# Shaping a Helical Minibinder Against a Kinesin Light Chain

The target is a kinesin light chain, or possibly one domain of it, from the fungal family Didymellaceae. The site considered here is a largely helical surface that draws on the beginning and the later part of its sequence.

Target sequence: MVMGSKHVDTLTSMSNLALALQHQGKYKRAERLSQQSLDGFRETLGKQHPSTLTSMYNLAVVLQCQGRYEKSEELYRQSLRGKAEEIGWNHPSTLMGIDGLASVLQCQGKRAESEQLYRQFEK

The binder is a 79-residue miniprotein with two helices.

Starting sequence: QNSKEEYKKKILEILQEIIQKLQIRLVKIRRKRFLIESRNDGGDSEAEEEEEELEEEEEEIEELIKIFSELAYDVLLKL

Computed backbone of the complex, before any changes:
């Protein structure tokens, strides 16, 4: 089923609201809204659409803020792989994904993997 | 009427563009700080001064992202 652009605008608004809630420390609400936005984009635009992949990234950020590093890392990896395939490794959104993954690896004490990741894509 | 909604949509697009550019700059700063920290064994005052300057810039960019995110939130819900 294809939804109109007004529905996509609503999902985008949910993502912006979730970002603001995250900055206010309201992680449970941010997670709920981020998950709803991800589900909506996945159904409307498909698993590989940049908006869907960005929603995965946003959810990963919220989970990381909650200390849920393993689930966060999984989502960062899925988002990064999809973005690299769809828009390339040099796109700004893909670079944000690399930073997110590196960050959560550091939180898990995996500093060597984080350094390798940054060095692999430093140019 | 319709122009108000078009104007609101244009403002949101501008704010999102600003936030994205700030986020990209933030990624570059965090990467540079991490690589400096990884090489610095301590005692290198030039590396420590550069690290401090990057930390200050990182904090400023984080605050700007927060401000623009709150503005986007206000535009979404109040305009």
């Amino acid at each position: 089923m294809v939804m109109g652009s007004k529905h996509v605008d609503t999902l985008t608004s949910m993502s912006n609201l979730a970002l603001a809630l995250q900055h206010q420390g309201k992680y449970k609400r941010a997670e709920r809204l981020s998950q709803q936005s991800l589900d909506g984009f996945r159904e409307t635009l498909g698993k590989q659409h940049p908006s869907t992949l960005t929603s995965m990234y946003n959810l990963a950020v919220v989970l990381q803020c909650q200390g849920r590093y393993e689930k966060s890392e999984e989502l960062y990896r899925q988002s990064l792989r999809g973005k690299a395939e769809e828009i390339g490794w040099n796109h700004p959104s893909t670079l944000m994904g690399i930073d997110g993954l590196a960050s959560v690896l550091q939180c898990q004490g995996k500093r060597a993997e984080s350094e390798q990741l940054y060095r692999q894509f430093e140019k | 009427q319709n122009s108000k909604e078009e104007y609101k949509k244009k403002i949101l697009e501008i704010l999102q563009e600003i936030i994205q550019k700030l986020q990209i700059r933030l990624v570059k700063i965090r990467r540079k700080r991490f690589l400096i920290e990884s090489r610095n064994d301590g005692g290198d005052s030039e590396a420590e001064e550069e690290e401090e300057e990057l930390e200050e810039e990182e904090e400023e960019i984080e605050e700007l992202i927060k401000i623009f995110s709150e503005l986007a939130y206000d535009v979404l819900l109040k305009l």

All structures and outcomes below are computational predictions, untested by experiment. Each mutant is made from the current lead, the best design so far, and is compared with it.

## Positions along the first helix

The first mutant, Q20R+F34S, changes binder helix 1. The starting design cannot be placed reliably on the target, so neither Gln20 nor Phe34 has assignable contacts. The mutant ranks worse and is dropped. Its placement is also uncertain, which leaves no structural explanation and no way to separate the swaps.

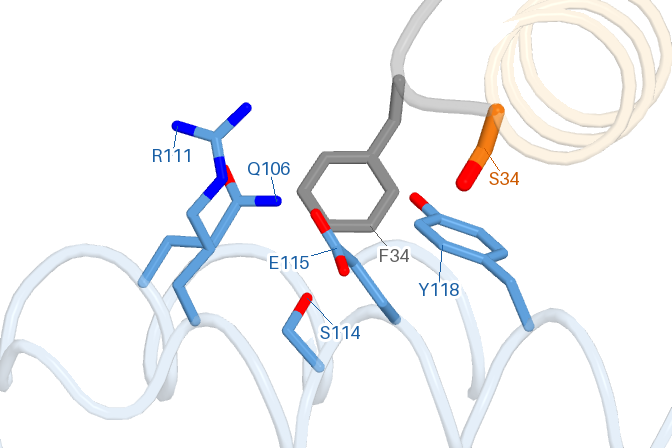
The F34S swap, with the old side chain in gray, the new one in orange, and target Gln106, Arg111, Ser114, Glu115 and Tyr118 in blue. These views use one predicted model apiece and draw its polar contacts as dashes; the text counts only contacts that most of the models share.

## The second helix and the target's N-terminal region

A72M lengthens a small side chain on binder helix 2, where Ala72 likewise has no defined partners. Predicted binding is greatly improved, and the mutant becomes the current lead. The binder now adopts a definite position, with Met72 against target Asn16, Leu19 and Ala20. Methionine's flexible, nonpolar chain probably reaches a surface that alanine's methyl group cannot.

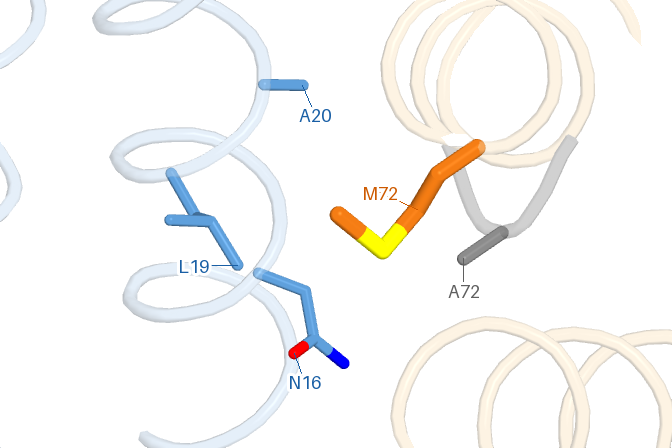
The A72M swap with target Asn16, Leu19 and Ala20.

M72S replaces that methionine, which touches target Asn16, Leu19 and Ala20, with serine. The swap is predicted to be severely damaging, and Met72 stays. The binder again has no reliable placement. Alanine and serine are both short, so the position appears to need nonpolar reach.

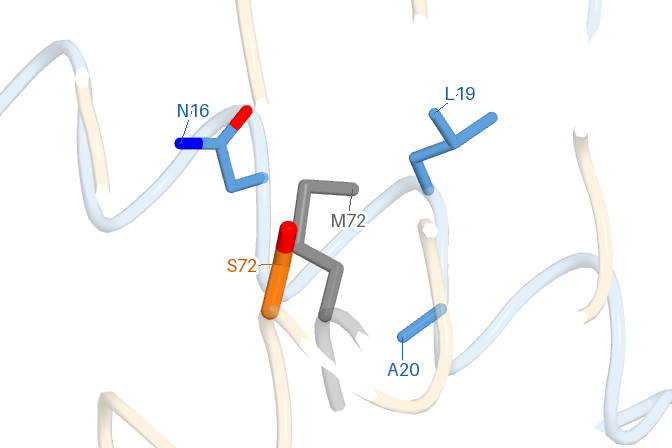
The M72S swap with target Asn16, Leu19 and Ala20.

In L77F, an aromatic ring takes the place of a binder leucine that rests against target Leu17. The predicted effect is negative, so leucine is retained. No dependable arrangement of the complex emerges. The larger, stiffer ring may fit poorly, though there are no contacts to confirm this.

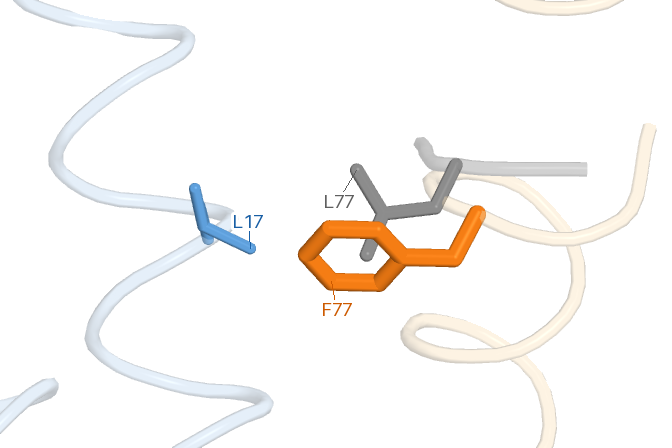
The L77F swap with target Leu17.

Y73D changes binder Tyr73, which lies across target Leu17, Ala20, Leu21 and Gln24. This mutant ranks far worse and is set aside. Its position on the target becomes uncertain, plausibly because a short, charged aspartate is costly to strip of water beside a mostly nonpolar patch.

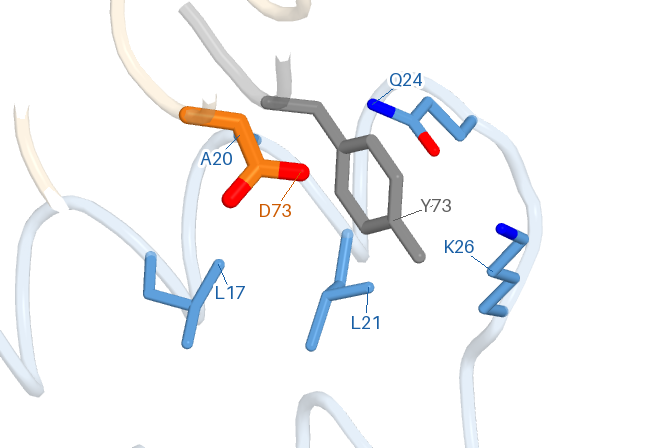
The Y73D swap with target Leu17, Ala20, Leu21, Gln24 and Lys26.

## Packing surfaces on both helices

On helix 1, F34Y adds a hydroxyl to binder Phe34, whose ring sits among target Gln106, Arg111, Ser114, Glu115 and Tyr118. Predicted binding is reduced, and the current lead keeps Phe34. Of those partners, tyrosine retains only Glu115 and Tyr118. Binder Glu37 also loses its salt bridge to target Arg111, while binder Leu35 and Met72 lose contact with target Arg119 and Leu19, respectively. The site may lack room for the hydroxyl, forcing a shift that spreads along the interface.

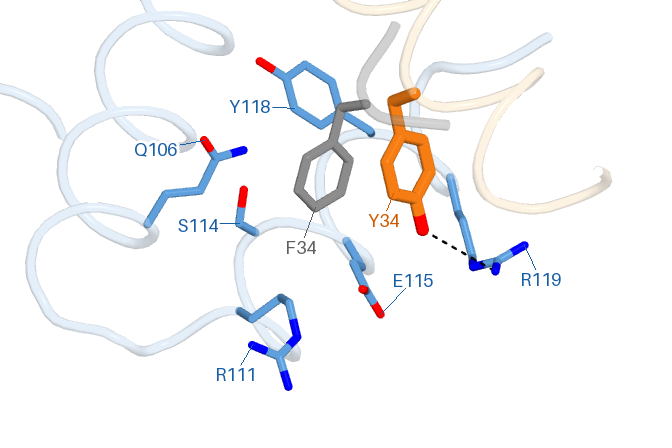
The F34Y swap with target Gln106, Arg111, Ser114, Glu115, Tyr118 and Arg119.

On helix 2, S69V replaces a serine that contacts target His23. The swap is predicted to be highly advantageous and joins A72M in the current lead. Val69 keeps the His23 contact and extends to target Leu19 and Ala20, although binder Ile65 parts from His23. A compact, branched side chain probably fills this space better than serine does.

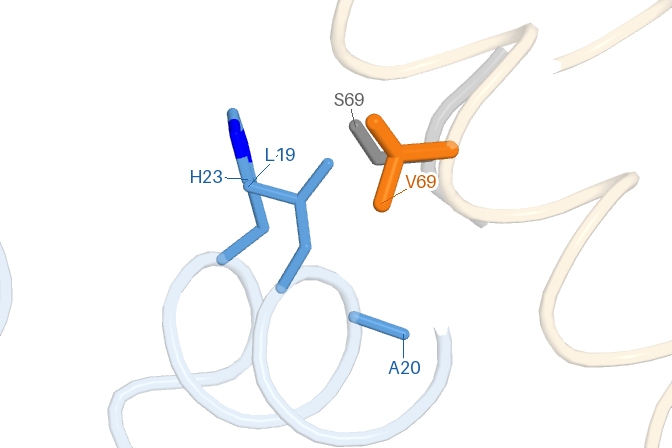
The S69V swap with target Leu19, Ala20 and His23.

K28R exchanges one positive residue for another where binder Lys28 leans on target Leu95. Predicted binding is essentially unchanged, and lysine remains. Arg28 only grazes Leu95, which suggests that close packing at this spot is not decisive.

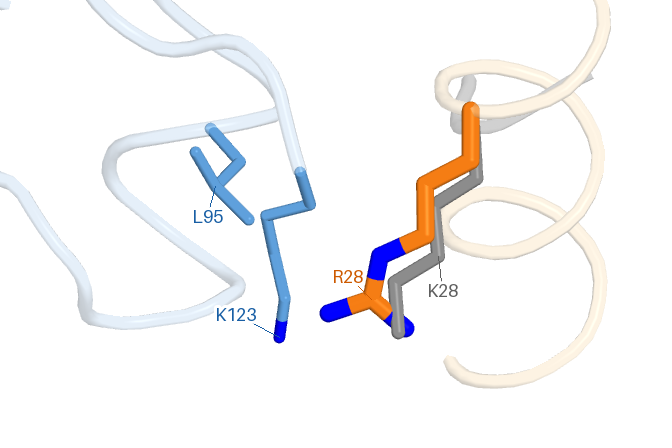
The K28R swap with target Leu95 and Lys123.

F34M+V69H alters both helices. Binder Phe34 occupies its site between target Gln106 and Tyr118, and binder Val69 meets target Leu19, Ala20 and His23. The predicted effect is strongly negative, and neither swap is kept. Met34 reaches only target Glu115 and Tyr118. His69 touches target Leu19 and hydrogen-bonds to His23 but loses Ala20, and binder Met72 separates from Leu19.

Other contacts appear: binder Arg30 forms a salt bridge with target Asp99, binder Ser38 hydrogen-bonds to target Arg119, and binder Leu77 meets target Leu17. These gains apparently fail to offset the lost packing, although the harm cannot be assigned to either swap alone.

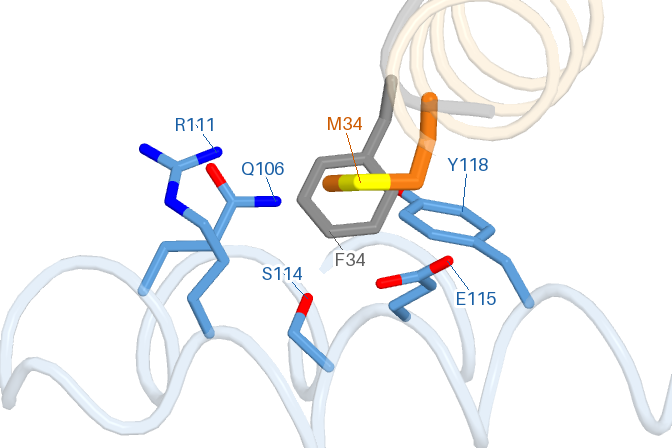
The F34M swap with target Gln106, Arg111, Ser114, Glu115 and Tyr118.

## The first helix and the target's C-terminal region

R39D reverses the charge of binder Arg39, which makes glancing contact with target Arg119. The mutant ranks better and becomes the current lead. Asp39 forms a salt bridge with Arg119, and replacing repulsion with attraction probably outweighs its closeness to the negative target Glu115. Elsewhere, binder Arg30 gains a salt bridge to target Asp99, and binder Arg31 moves its hydrogen bond from the backbone of target Phe121 to that of Tyr118. Binder Leu35 loses touch with target Glu122.

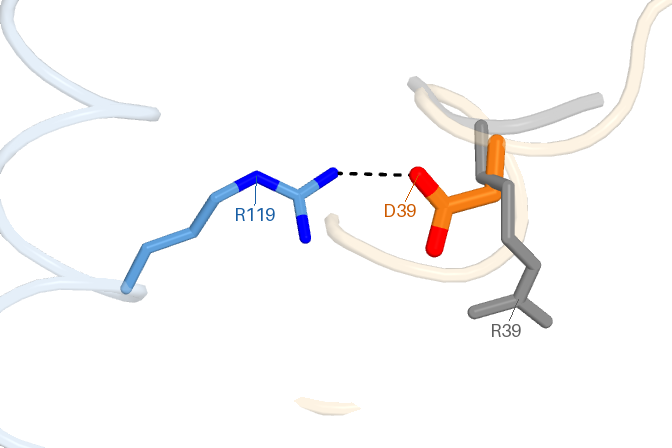
The R39D swap with target Arg119.

Q20E+V27A changes binder Gln20, which has no consistent partner, and binder Val27, which touches target Met96 and Asp99. Predicted binding is improved, and both swaps are carried forward. Glu20 just brushes target Ser93 and Met96, while Ala27 sits against target Leu95 and Asp99. Binder Gln16 now meets target Asn16, and binder Arg30 settles against target Asp99 and hydrogen-bonds to Ser103. The smaller alanine may let the helix seat more closely, but neither swap is tested alone, so the gain belongs to the pair.

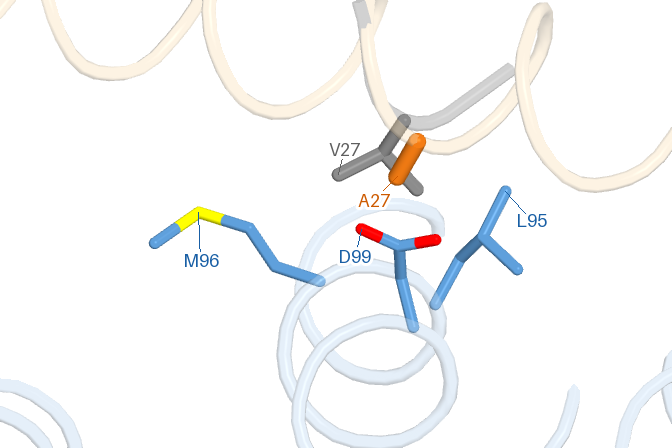
The V27A swap with target Leu95, Met96 and Asp99.

S38V replaces a binder serine that hydrogen-bonds to target Arg111. The swap is predicted to be tolerated, with no clear gain, and Ser38 stays. Val38 lies against target Glu115 instead, so new packing may roughly balance the lost bond.

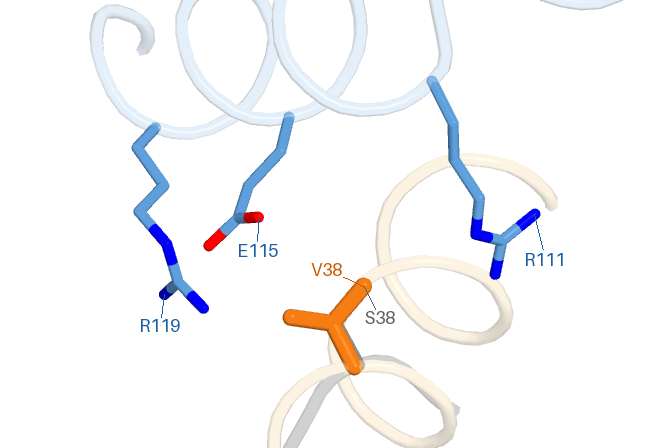
The S38V swap with target Arg111, Glu115 and Arg119.

R30K changes binder Arg30, which lies along target Asp99, forms a salt bridge with it and hydrogen-bonds to Ser103. This swap is predicted to be damaging and is not adopted. Lys30 makes only faint contact with target Asp99 and Tyr118. Binder Ala27 also loses target Leu95, and binder Arg31 loses its bond to the Tyr118 backbone. Positive charge alone seems insufficient: arginine's broad guanidinium group can engage neighboring partners that lysine's single amino group is less able to span.

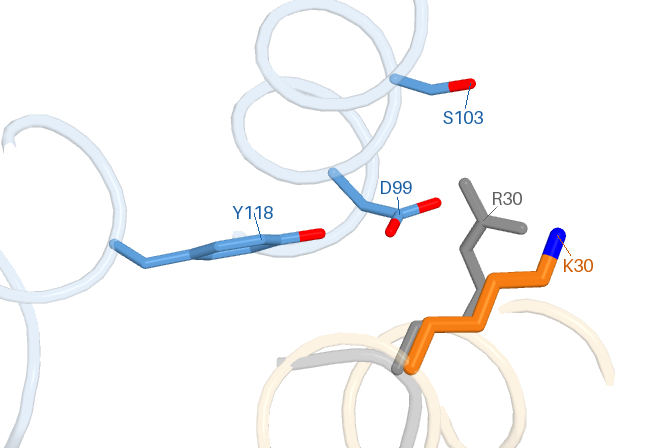
The R30K swap with target Asp99, Ser103 and Tyr118.

## Side chains along the second helix

Y73L substitutes leucine for binder Tyr73, which in the current lead touches target Leu17, Ala20 and Gln24. The mutant ranks about the same, so tyrosine remains. Leu73 contacts only Ala20. Taken with the aspartate result, this suggests that nonpolar character matters more here than an aromatic ring or broad coverage.

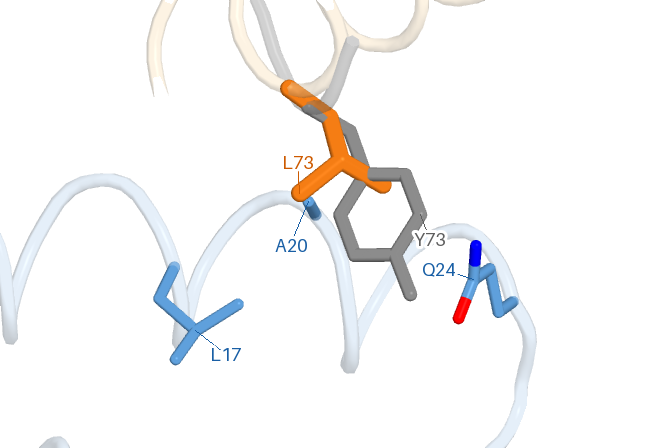
The Y73L swap with target Leu17, Ala20 and Gln24.

V69T exchanges a methyl group for a hydroxyl where binder Val69 meets target Leu19, Ala20 and His23. The predicted effect is roughly neutral, and valine is kept. Thr69 holds Leu19 and His23 but not Ala20, and binder Ile65 regains target His23. Both valine and threonine branch at the beta carbon, so that shared shape is the likely advantage over serine.

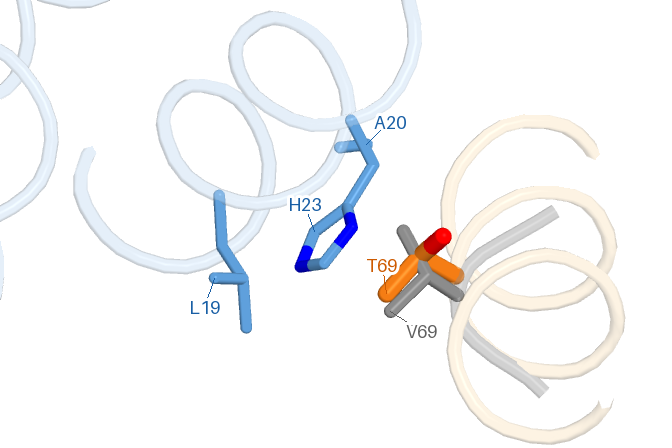
The V69T swap with target Leu19, Ala20 and His23.

E60R reverses the charge of binder Glu60, which makes no lasting contact with the target. Predicted binding is about unchanged, and the current lead stands. Arg60 finds no stable partner either, as expected for a position outside the interface.

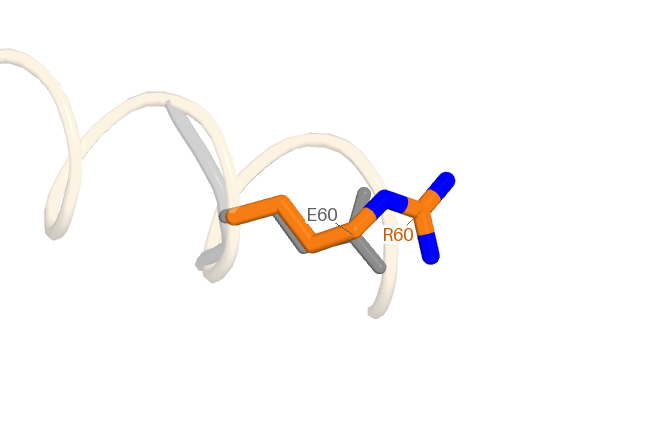
The E60R swap, with no target residue near enough to be drawn.

## The complete interface

The best design overall is Q20E+V27A+R39D+S69V+A72M. It ranks far better than the start, and its interface is predicted with confidence.

Final sequence: QNSKEEYKKKILEILQEIIEKLQIRLAKIRRKRFLIESDNDGGDSEAEEEEEELEEEEEEIEELIKIFVELMYDVLLKL

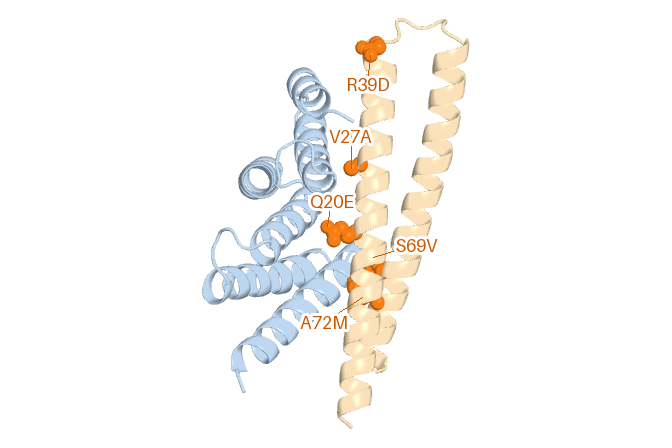
The final complex, with the target in pale blue, the binder in pale orange, and side chains that differ from the start as orange spheres.

Against the target's N-terminal patch, from Asn16 to Gln24, the predictions favor largely nonpolar side chains on binder helix 2. These are a long methionine at 72, a beta-branched valine or threonine at 69, and tyrosine or leucine at 73. Short residues at 72, aspartate at 73 and phenylalanine at 77 are disfavored.

Against the target's C-terminal region, the predictions favor a snug ring flanked by matched charges on binder helix 1. Phenylalanine at 34 fits beside target Tyr118, arginine at 30 links target Asp99 and Ser103, and aspartate at 39 pairs with target Arg119. Binder Glu20 and Ala27 are favored together, while positions 28, 38 and 60 accept the swaps tried. Seemingly conservative swaps deserve caution, since both tyrosine at 34 and lysine at 30 reduce predicted binding.